The target is the antibiotic biosynthesis monooxygenase from Labrenzia sp. VG12.

Target sequence: MFAVTVLFQIKEGQMDAFMPLMIDNAQASMRLEPGCRQFDVCCDAARPHDVFLYEIYDDEAAFKAHLQTAHFLSFDAAVADMIREKTVRTYLQVAQ

Starting antibody Fv, numbered sequentially along each chain: VH: EVQLLESGGGVVQPGGSLRLSCAASGFTVSKSHMNWVRQAPGRGLEWVSAITALGDYSYYADSVKGRFTISRDNSKNTLYLQMNSLRAEDTAVYYCAKANVGISPDDPSINFDYWGQGTLVTVSS VL: DIVMTQSPLSLPVTPGEPASISCRSSQSLVDGDGYSYLDWYLQKPGQSPQLLIYLASKRASGVPDRFSGSGSGTDFTLKISRVEAEDVGVYYCMQSLLGLYTFGQGTRLEIK

Predicted starting complex, target first:
């Protein structure tokens, strides 16, 4: 398994526009990508501009395939102006 | 009005390098899925490279992977293609293209709605 | 890679008559949303390509309604109901399902 974590820090006033797009991309990834095992969208009131993703793929190739999908590229373009910062980390070992 | 203007083409020997530029106006490169597409003389269209709107992912056709690098300068609203280790088969007109990205459930498409005029790259000994 | 195959490669037509161009993909272009991710482009002589049709059947802005697209899955058709002299050029289909986009070989439309 291959894990990906993403932290988005969303610009002031953009969260209400961002979250529906983020949820749509997460749901499309789970529905349409056989190699996407898990895609969680996490929020906390203590950090109201942070959105954290926890994503699990079959392997790194499945994650690279995700990056080429129409729903990812559509999401990426739609939210490009809403994001202050994006931090991505990848993990080759996953224990459950 | 959306406009794309390619430059930097020319004649180069095999193994040489060129950097192509695509100056954009009427839209923001940093909000757009930008692409390079080429056309060899008398031949069809071939997609070459793309960069995501955020700019954190880049894609390449197998024929150019490891030799070409797509990049952008957001302060100049300009897309680049650095071409190294050029071969005769890289001879083509190179187009810059902006992807139109549909964000509604009724229009989820990604398509190339704006193209530049192209710049000719000739690789010959 | 998804291979796109067009036919015919050359299409001579008489002005005012209809024209039809086929495009076939090596695998289905239908996503889970039910749309077929297939575009049509026209390259007129000496010009850059221009978008005609996207999502198999939707006309791009400013494209005359004599152009129509149809098909789903792997088999697609572009139709021109009445060919005009300005329609001369090379027509390309392209798959947009995967970000490594691929074009058909092109169909050259010429006036007889």
């Amino acid at each position: 398994m291959f894990a990906v974590t993403v932290l988005f820090q969303i610009k002031e006033g953009q969260m209400d526009a961002f979250m529906p797009l983020m949820i749509d991309n997460a749901q499309a990834s789970m529905r349409l990508e056989p190699g996407c095992r898990q895609f969680d969208v996490c929020c906390d009131a203590a950090r109201p501009h942070d959105v954290f993703l926890y994503e699990i793929y079959d392997d790194e190739a499945a994650f690279k395939a995700h990056l080429q999908t129409a729903h990812f590229l559509s999401f990426d373009a739609a939210v490009a102006d809403m994001i202050r910062e994006k931090t991505v980390r990848t993990y080759l070992q996953v224990a459950q | 009005e959306v406009q794309l203007l390619e430059s930097g083409g020319g004649v180069v020997q095999p193994g040489g390098s060129l950097r192509l530029s695509c100056a954009a106006s009427g839209f923001t490169v940093s909000k757009s899925h930008m692409n390079w597409v080429r056309q060899a003389p008398g031949r069809g269209l071939e997609w070459v490279s793309a960069i995501t709107a955020l700019g954190d992912y880049s894609y390449y056709a197998d024929s150019v992977k490891g030799r070409f690098t797509i990049s952008r300068d957001n302060s100049k609203n300009t897309l680049y293609l650095q071409m190294n280790s050029l071969r005769a088969e890289d001879t083509a007109v190179y187009y810059c293209a902006k992807a139109n990205v549909g964000i509604s459930p009724d229009d989820p498409s990604i398509n190339f709605d704006y193209w530049g005029q192209g710049t000719l790259v000739t690789v010959s000994s | 890679d998804i291979v796109m195959t067009q036919s015919p490669l050359s299409l001579p037509v008489t002005p005012g008559e209809p024209a039809s161009i086929s495009c076939r993909s090596s695998q289905s272009l239908v996503d889970g949303d039910g749309y077929s991710y297939l575009d049509w482009y026209l390259q007129k002589p000496g010009q850059s390509p221009q978008l005609l049709i996207y999502l198999a059947s939707k006309r791009a802005s400013g494209v005359p309604d004599r152009f129509s697209g149809s098909g789903s899955g792997t088999d697609f058709t572009l139709k021109i109901s009445r060919v005009e002299a300005e329609d001369v050029g090379v027509y390309y289909c392209m798959q947009s399902l995967l970000g490594l986009y691929t074009f058909g070989q092109g169909t050259r439309l010429e006036i007889k």

Every structure and binding outcome here was predicted, and nothing was measured.

## Trial 1: heavy-chain Y57G and light-chain G99K

Heavy-chain Y57, in CDR-H2, rested against the target's L67 and F72, while light-chain G99, in CDR-L3, shared a backbone hydrogen bond with target Q68. By the model's reckoning, the Y57G/G99K variant was a far weaker binder than the starting design, which remained the incumbent. No reliable complex emerged. Removing the aromatic ring may have uncovered a hydrophobic patch, though the lysine could also have contributed.

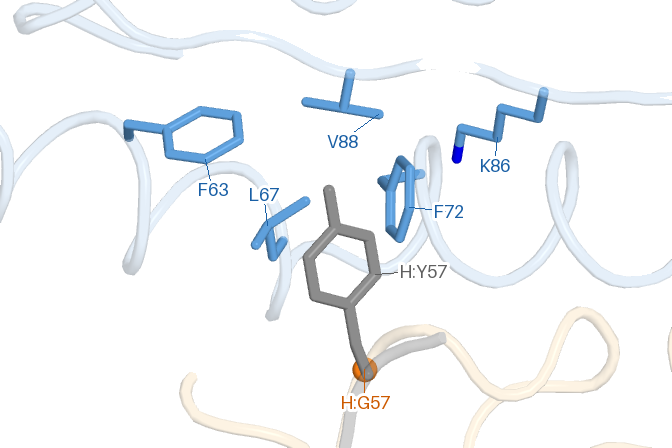
Heavy-chain Y57G near target L67 and F72, with the old side chain gray, the new one orange and target residues blue. Dashes in these pictures mark polar contacts in a single prediction; only those that persist from model to model count as bonds in the text.

## Trial 2: heavy-chain Y59I

Heavy-chain Y59 hydrogen-bonded to the backbone of target L67 and lay against L67, Q68 and L73. In the Y59I variant, predicted recognition of the target was essentially intact, and the incumbent stayed. Isoleucine gave up the hydrogen bond and L73 but still covered L67 and Q68, and heavy-chain Y57 reached target F63. Nonpolar coverage seemed to matter more here than the hydroxyl.

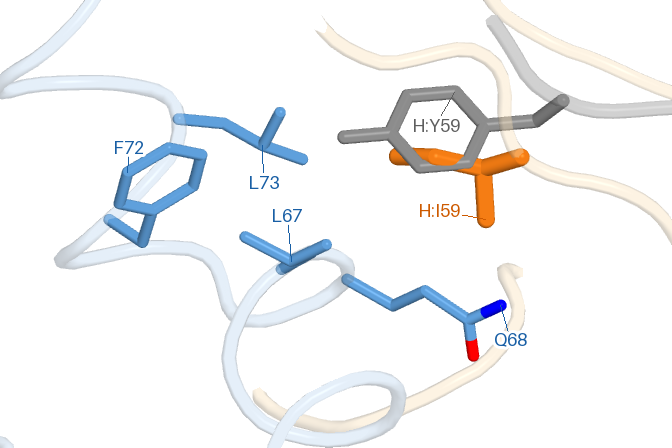
Heavy-chain Y59I beside target L67, Q68 and L73.

## Trial 3: heavy-chain K31D and light-chain Y101L

Heavy-chain K31, in CDR-H1, formed a salt bridge with target D81, and light-chain Y101 grazed target L73. Engineered into the incumbent, K31D and Y101L loosened predicted binding and were dropped. The aspartate put negative charge beside D81, and the leucine made no lasting contact. Trading attraction for repulsion was the likely cost, although neither substitution was tested alone.

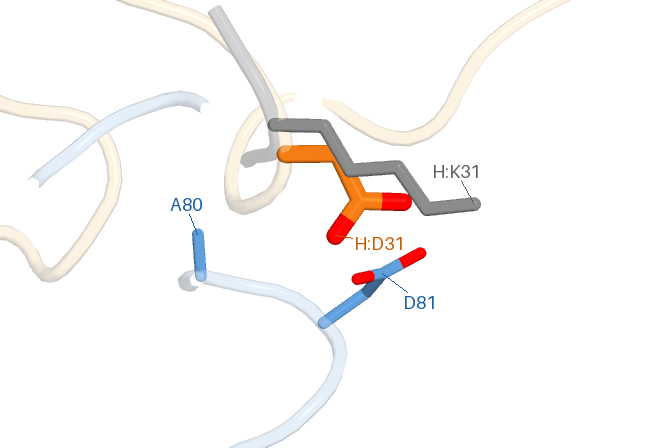
Heavy-chain K31D beside target A80 and D81.

## Trial 4: light-chain L100P

Light-chain L100, in CDR-L3, leaned on the target's Q68. With L100P, computed binding went down, so leucine stayed. Proline only brushed Q68. Neighboring light-chain residues picked up target T69 and A70, but heavy-chain G102 lost its hydrogen bond to target S74. The shorter, more rigid residue probably covered Q68 less well and shifted the loop.

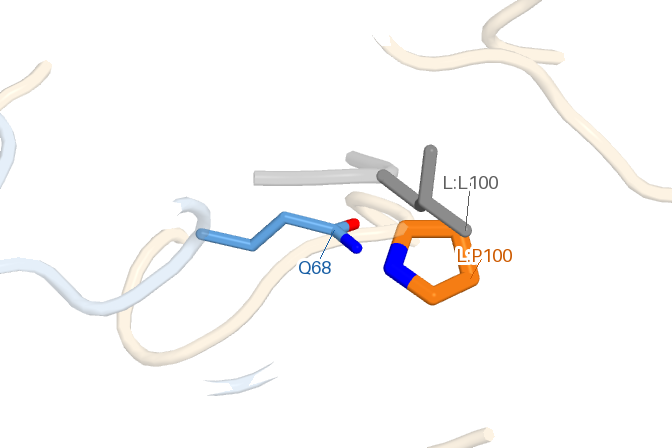
Light-chain L100P next to target Q68.

## Trial 5: heavy-chain Y57D and light-chain L100W

This trial replaced heavy-chain Y57, which covered target L67 and F72, and light-chain L100, which met target Q68. The model judged the Y57D/L100W variant a far weaker binder than the incumbent, and it was discarded. It had no dependable docking position. Aspartate, like glycine, would be a poor cover for a hydrophobic patch, but the bulky tryptophan may have shared the blame.

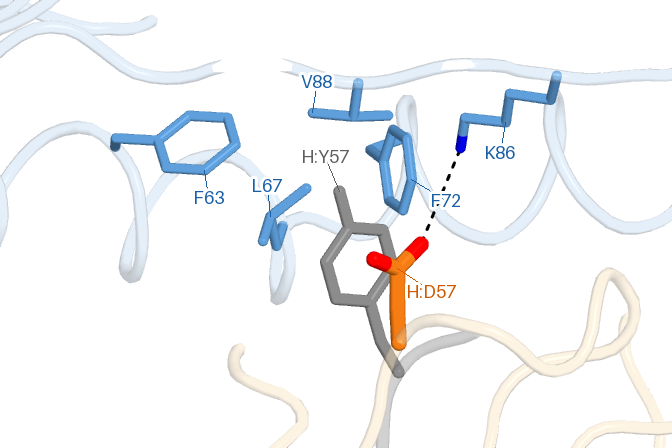
Heavy-chain Y57D near target F63, L67 and F72.

## Trial 6: heavy-chain K31R and V101W

Heavy-chain K31 paired with target D81, and heavy-chain V101, in CDR-H3, sat on the target's helical S74 and A77. In the K31R/V101W variant, predicted recognition was poorer, and the incumbent held. Arginine kept the salt bridge and tryptophan added target L73, but heavy-chain A53 lost its contacts with target D76 and A77, including a backbone hydrogen bond. The large ring may have nudged CDR-H2 off the helix.

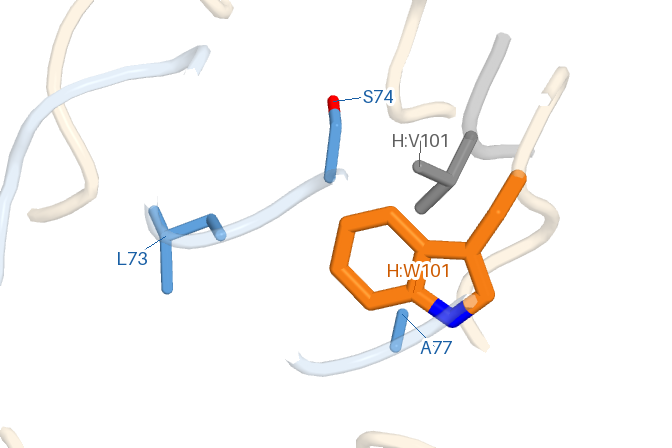
Heavy-chain V101W against target L73, S74 and A77.

## Trial 7: heavy-chain T52L and light-chain L97R

Heavy-chain T52, in CDR-H2, touched target D76, while light-chain L97 skimmed target Q68, T69 and A70. Introducing T52L and L97R sharply loosened predicted binding, and neither was kept. The model could not place the antibody with confidence. Leucine offers a carboxylate no hydrogen bond, and arginine adds length and charge, so either might have spoiled the fit.

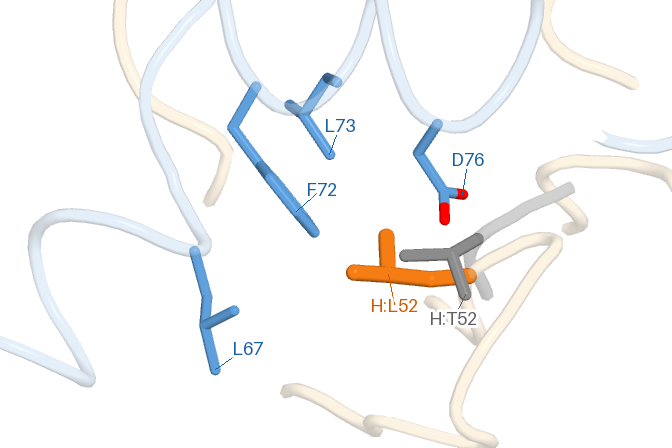
Heavy-chain T52L near target L73 and D76.

## Trial 8: heavy-chain T52N

Heavy-chain T52 lay against target D76 without hydrogen-bonding to it. With T52N, computed binding went up, and the variant became the incumbent. Asparagine kept the contact and added a hydrogen bond to D76. Its amide reaches slightly farther than threonine's hydroxyl and is a good donor for a carboxylate, which probably explained the gain.

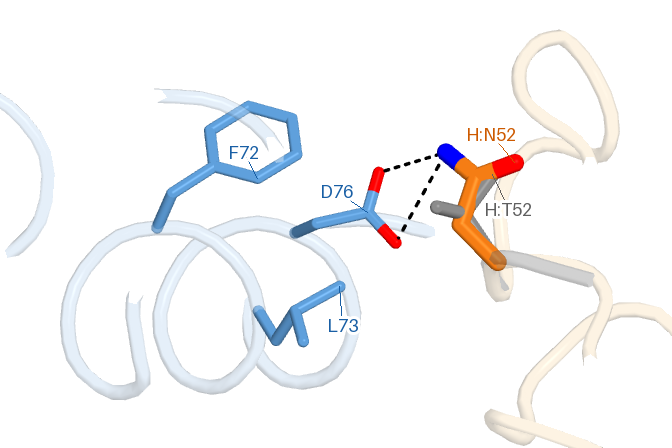
Heavy-chain T52N beside target L73 and D76.

## Trial 9: heavy-chain D56T

Heavy-chain D56, in CDR-H2, made a salt bridge with K86 on a target strand, while sitting close to the like-charged target D76. By the model's reckoning, the D56T variant bound far more weakly than the incumbent, so aspartate stayed. Threonine made only a glancing contact with K86. The salt bridge was apparently worth much more than any relief from repulsion.

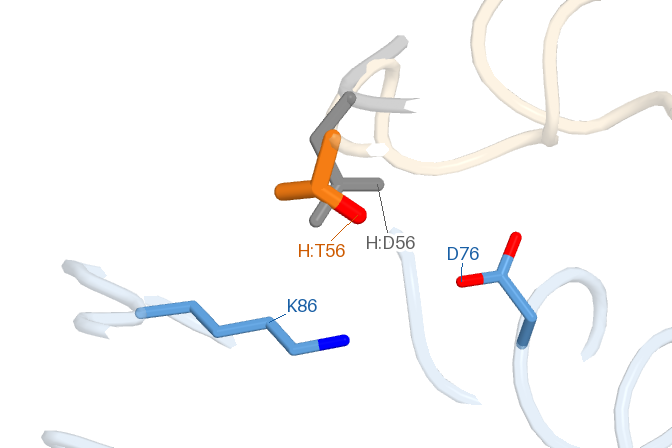
Heavy-chain D56T with target D76 and K86.

## Trial 10: light-chain D33G and G99R

Light-chain D33, in CDR-L1, lay just within reach of target R31, and light-chain G99 hydrogen-bonded to the backbone of target Q68. In the D33G/G99R variant, modelled recognition was poorer, and both substitutions were set aside. The glycine grazed target L32, and the arginine still bonded to Q68 through its own backbone. The contacts explained little, though losing an acid near R31 may have hurt.

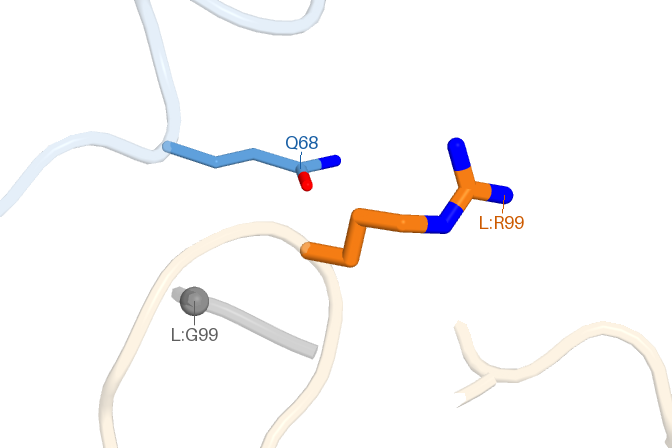
Light-chain G99R beside target Q68, with the old binder laid onto the new pose.

## Trial 11: heavy-chain N52Y

The incumbent's heavy-chain N52 touched target D76 and hydrogen-bonded to it. Engineered into that design, N52Y greatly loosened predicted binding, and asparagine was retained. No trustworthy complex formed in the model. Tyrosine can donate a hydrogen bond, but its hydroxyl sits beyond a large ring. Together with the threonine, leucine and asparagine results, this suggested a tight space suited to a compact polar side chain.

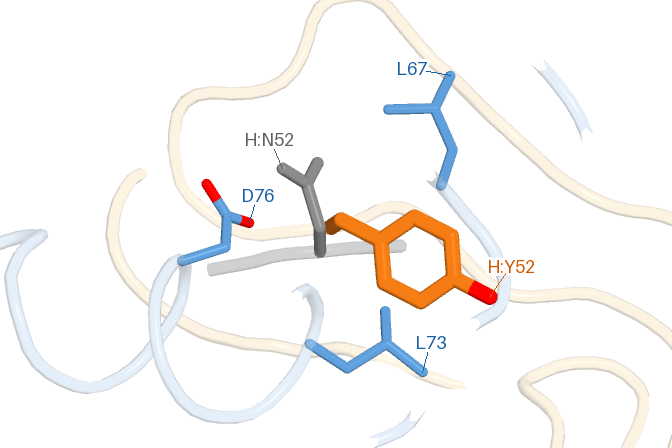
Heavy-chain N52Y near target L67, L73 and D76.

## Trial 12: heavy-chain K31R and I110G

Heavy-chain K31 was salt-bridged to target D81, and heavy-chain I110, in CDR-H3, rested on target L73. With K31R and I110G, computed binding fell, leaving the incumbent in place. Arginine again preserved the salt bridge, whereas glycine had no stable contact, although heavy-chain V101 now met L73. Lost hydrophobic packing was the more plausible cause, but the pairing left that uncertain.

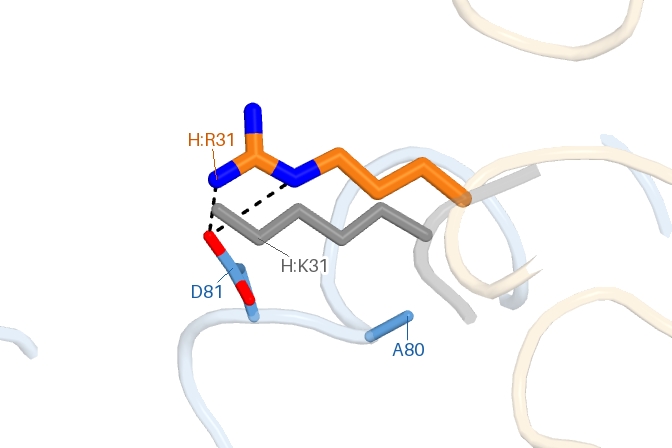
Heavy-chain K31R beside target A80 and D81.

## Trial 13: heavy-chain V101W

Heavy-chain V101, lying on target S74 and A77, was this time replaced alone. The model rated the V101W variant a weaker binder than the incumbent, so valine stayed. Tryptophan touched the same residues, while heavy-chain I103 lost target A78. As in trial 6, a contact elsewhere gave way, suggesting that the ring took up more room than this face of the helix allowed.

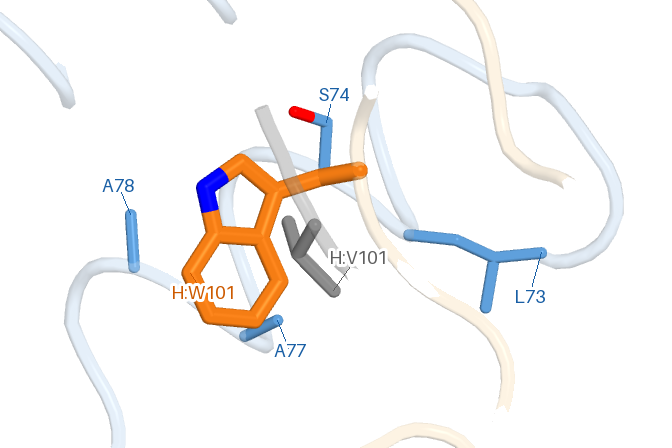
Heavy-chain V101W against target S74, A77 and A78.

## Trial 14: light-chain G32P and L97Y

Light-chain G32, in CDR-L1, lightly brushed target R31 and L32, and light-chain L97 did the same at target Q68, T69 and A70. In the G32P/L97Y variant, predicted recognition was better, and it became the incumbent with both substitutions.

Proline settled against L32, and neighboring light-chain D33 formed a salt bridge with R31. Tyrosine had no persistent target contact, and heavy-chain V101 traded target A77 for L73. Proline may have supplied a nonpolar surface while steadying the loop, but an indirect contribution from tyrosine could not be excluded.

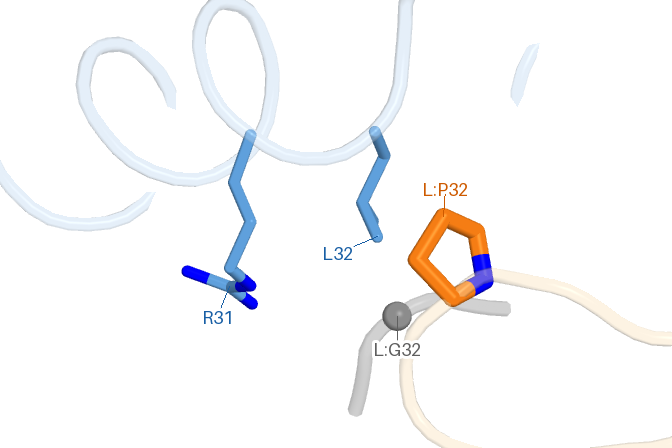
Light-chain G32P beside target R31 and L32.

## Trial 15: heavy-chain L54K

Heavy-chain L54, in CDR-H2, nestled against target A80, I83 and K86, and its backbone hydrogen-bonded to target D76. Placed in the incumbent, L54K severely loosened predicted binding and was rejected. Lysine only skimmed D76 and I83. Despite new contacts elsewhere, heavy-chain N52 lost its packing on D76 and heavy-chain A53 its hydrogen bond there. A positive charge probably fitted badly in a largely nonpolar niche bordered by K86.

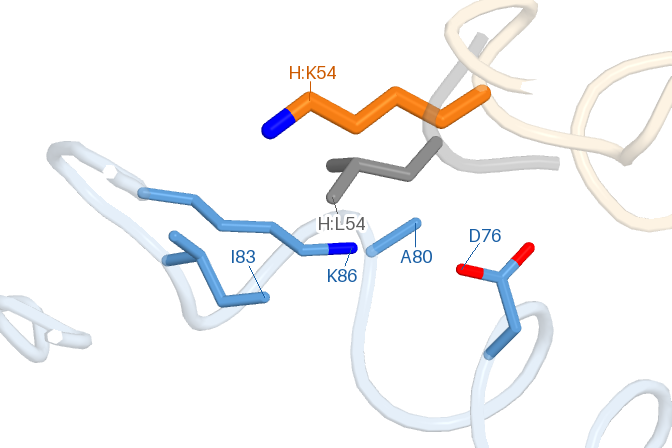
Heavy-chain L54K among target D76, A80, I83 and K86.

## Trial 16: heavy-chain D56G and G102E

Heavy-chain D56 paired with target K86 near target D76, and the backbone of heavy-chain G102 hydrogen-bonded to target S74. With D56G and G102E, computed binding declined, and the incumbent stood. Neither new residue held a contact, though heavy-chain V101 took over the bond to S74. Losing the K86 salt bridge likely hurt again, but the contacts did not explain why this pair cost less than D56T.

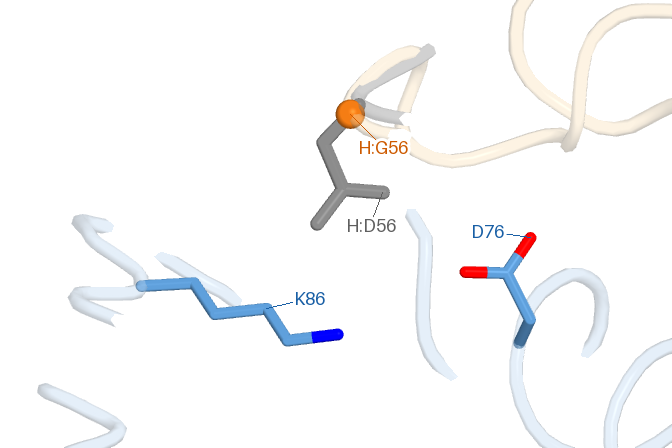
Heavy-chain D56G near target D76 and K86.

## The resulting design

The best design came from trial 14 and carried heavy-chain T52N with light-chain G32P and L97Y. It was predicted to bind far better than the starting design, with a confidently modelled interface.

Final sequence: VH: EVQLLESGGGVVQPGGSLRLSCAASGFTVSKSHMNWVRQAPGRGLEWVSAINALGDYSYYADSVKGRFTISRDNSKNTLYLQMNSLRAEDTAVYYCAKANVGISPDDPSINFDYWGQGTLVTVSS VL: DIVMTQSPLSLPVTPGEPASISCRSSQSLVDPDGYSYLDWYLQKPGQSPQLLIYLASKRASGVPDRFSGSGSGTDFTLKISRVEAEDVGVYYCMQSYLGLYTFGQGTRLEIK

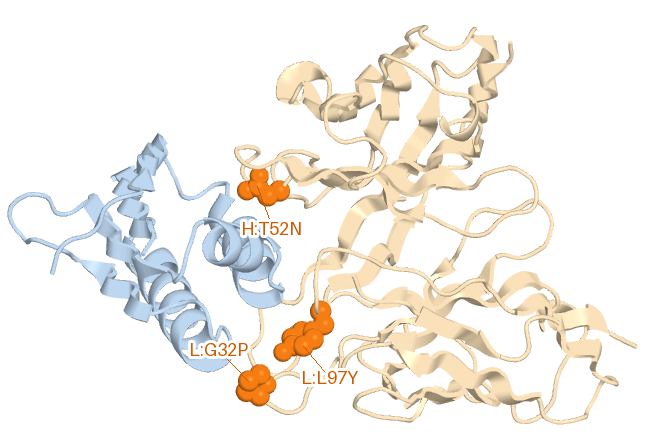
The final complex, with the target pale blue, the binder pale orange and side chains that differ from the start as orange spheres.

## What this target wants

The predictions favored an interface built on the target's helical surface from L67 to A80, with CDR-H2 doing much of the work. The clearest preferences, each tested by a lone substitution, were all on the heavy chain or in CDR-L3: a compact hydrogen-bond donor at heavy-chain 52 for target D76, a hydrophobic residue at heavy-chain 54 for A80 and I83, an acid at heavy-chain 56 for K86, valine over tryptophan at heavy-chain 101, and leucine over proline at light-chain 100. Heavy-chain 59 accepted either tyrosine or isoleucine.

Paired substitutions gave softer evidence. They favored a positive charge at heavy-chain 31 for target D81, tyrosine at heavy-chain 57 over L67 and F72, and isoleucine at heavy-chain 110 on L73. On the light chain, P32 and D33 suited target L32 and R31, with Y97 present alongside.

The predictions argued against bulk at heavy-chain 52 and 101, lysine at heavy-chain 54, and removing the charged partners of target K86 and D81. They also discouraged stripping the nonpolar cover from target L67, F72 and L73.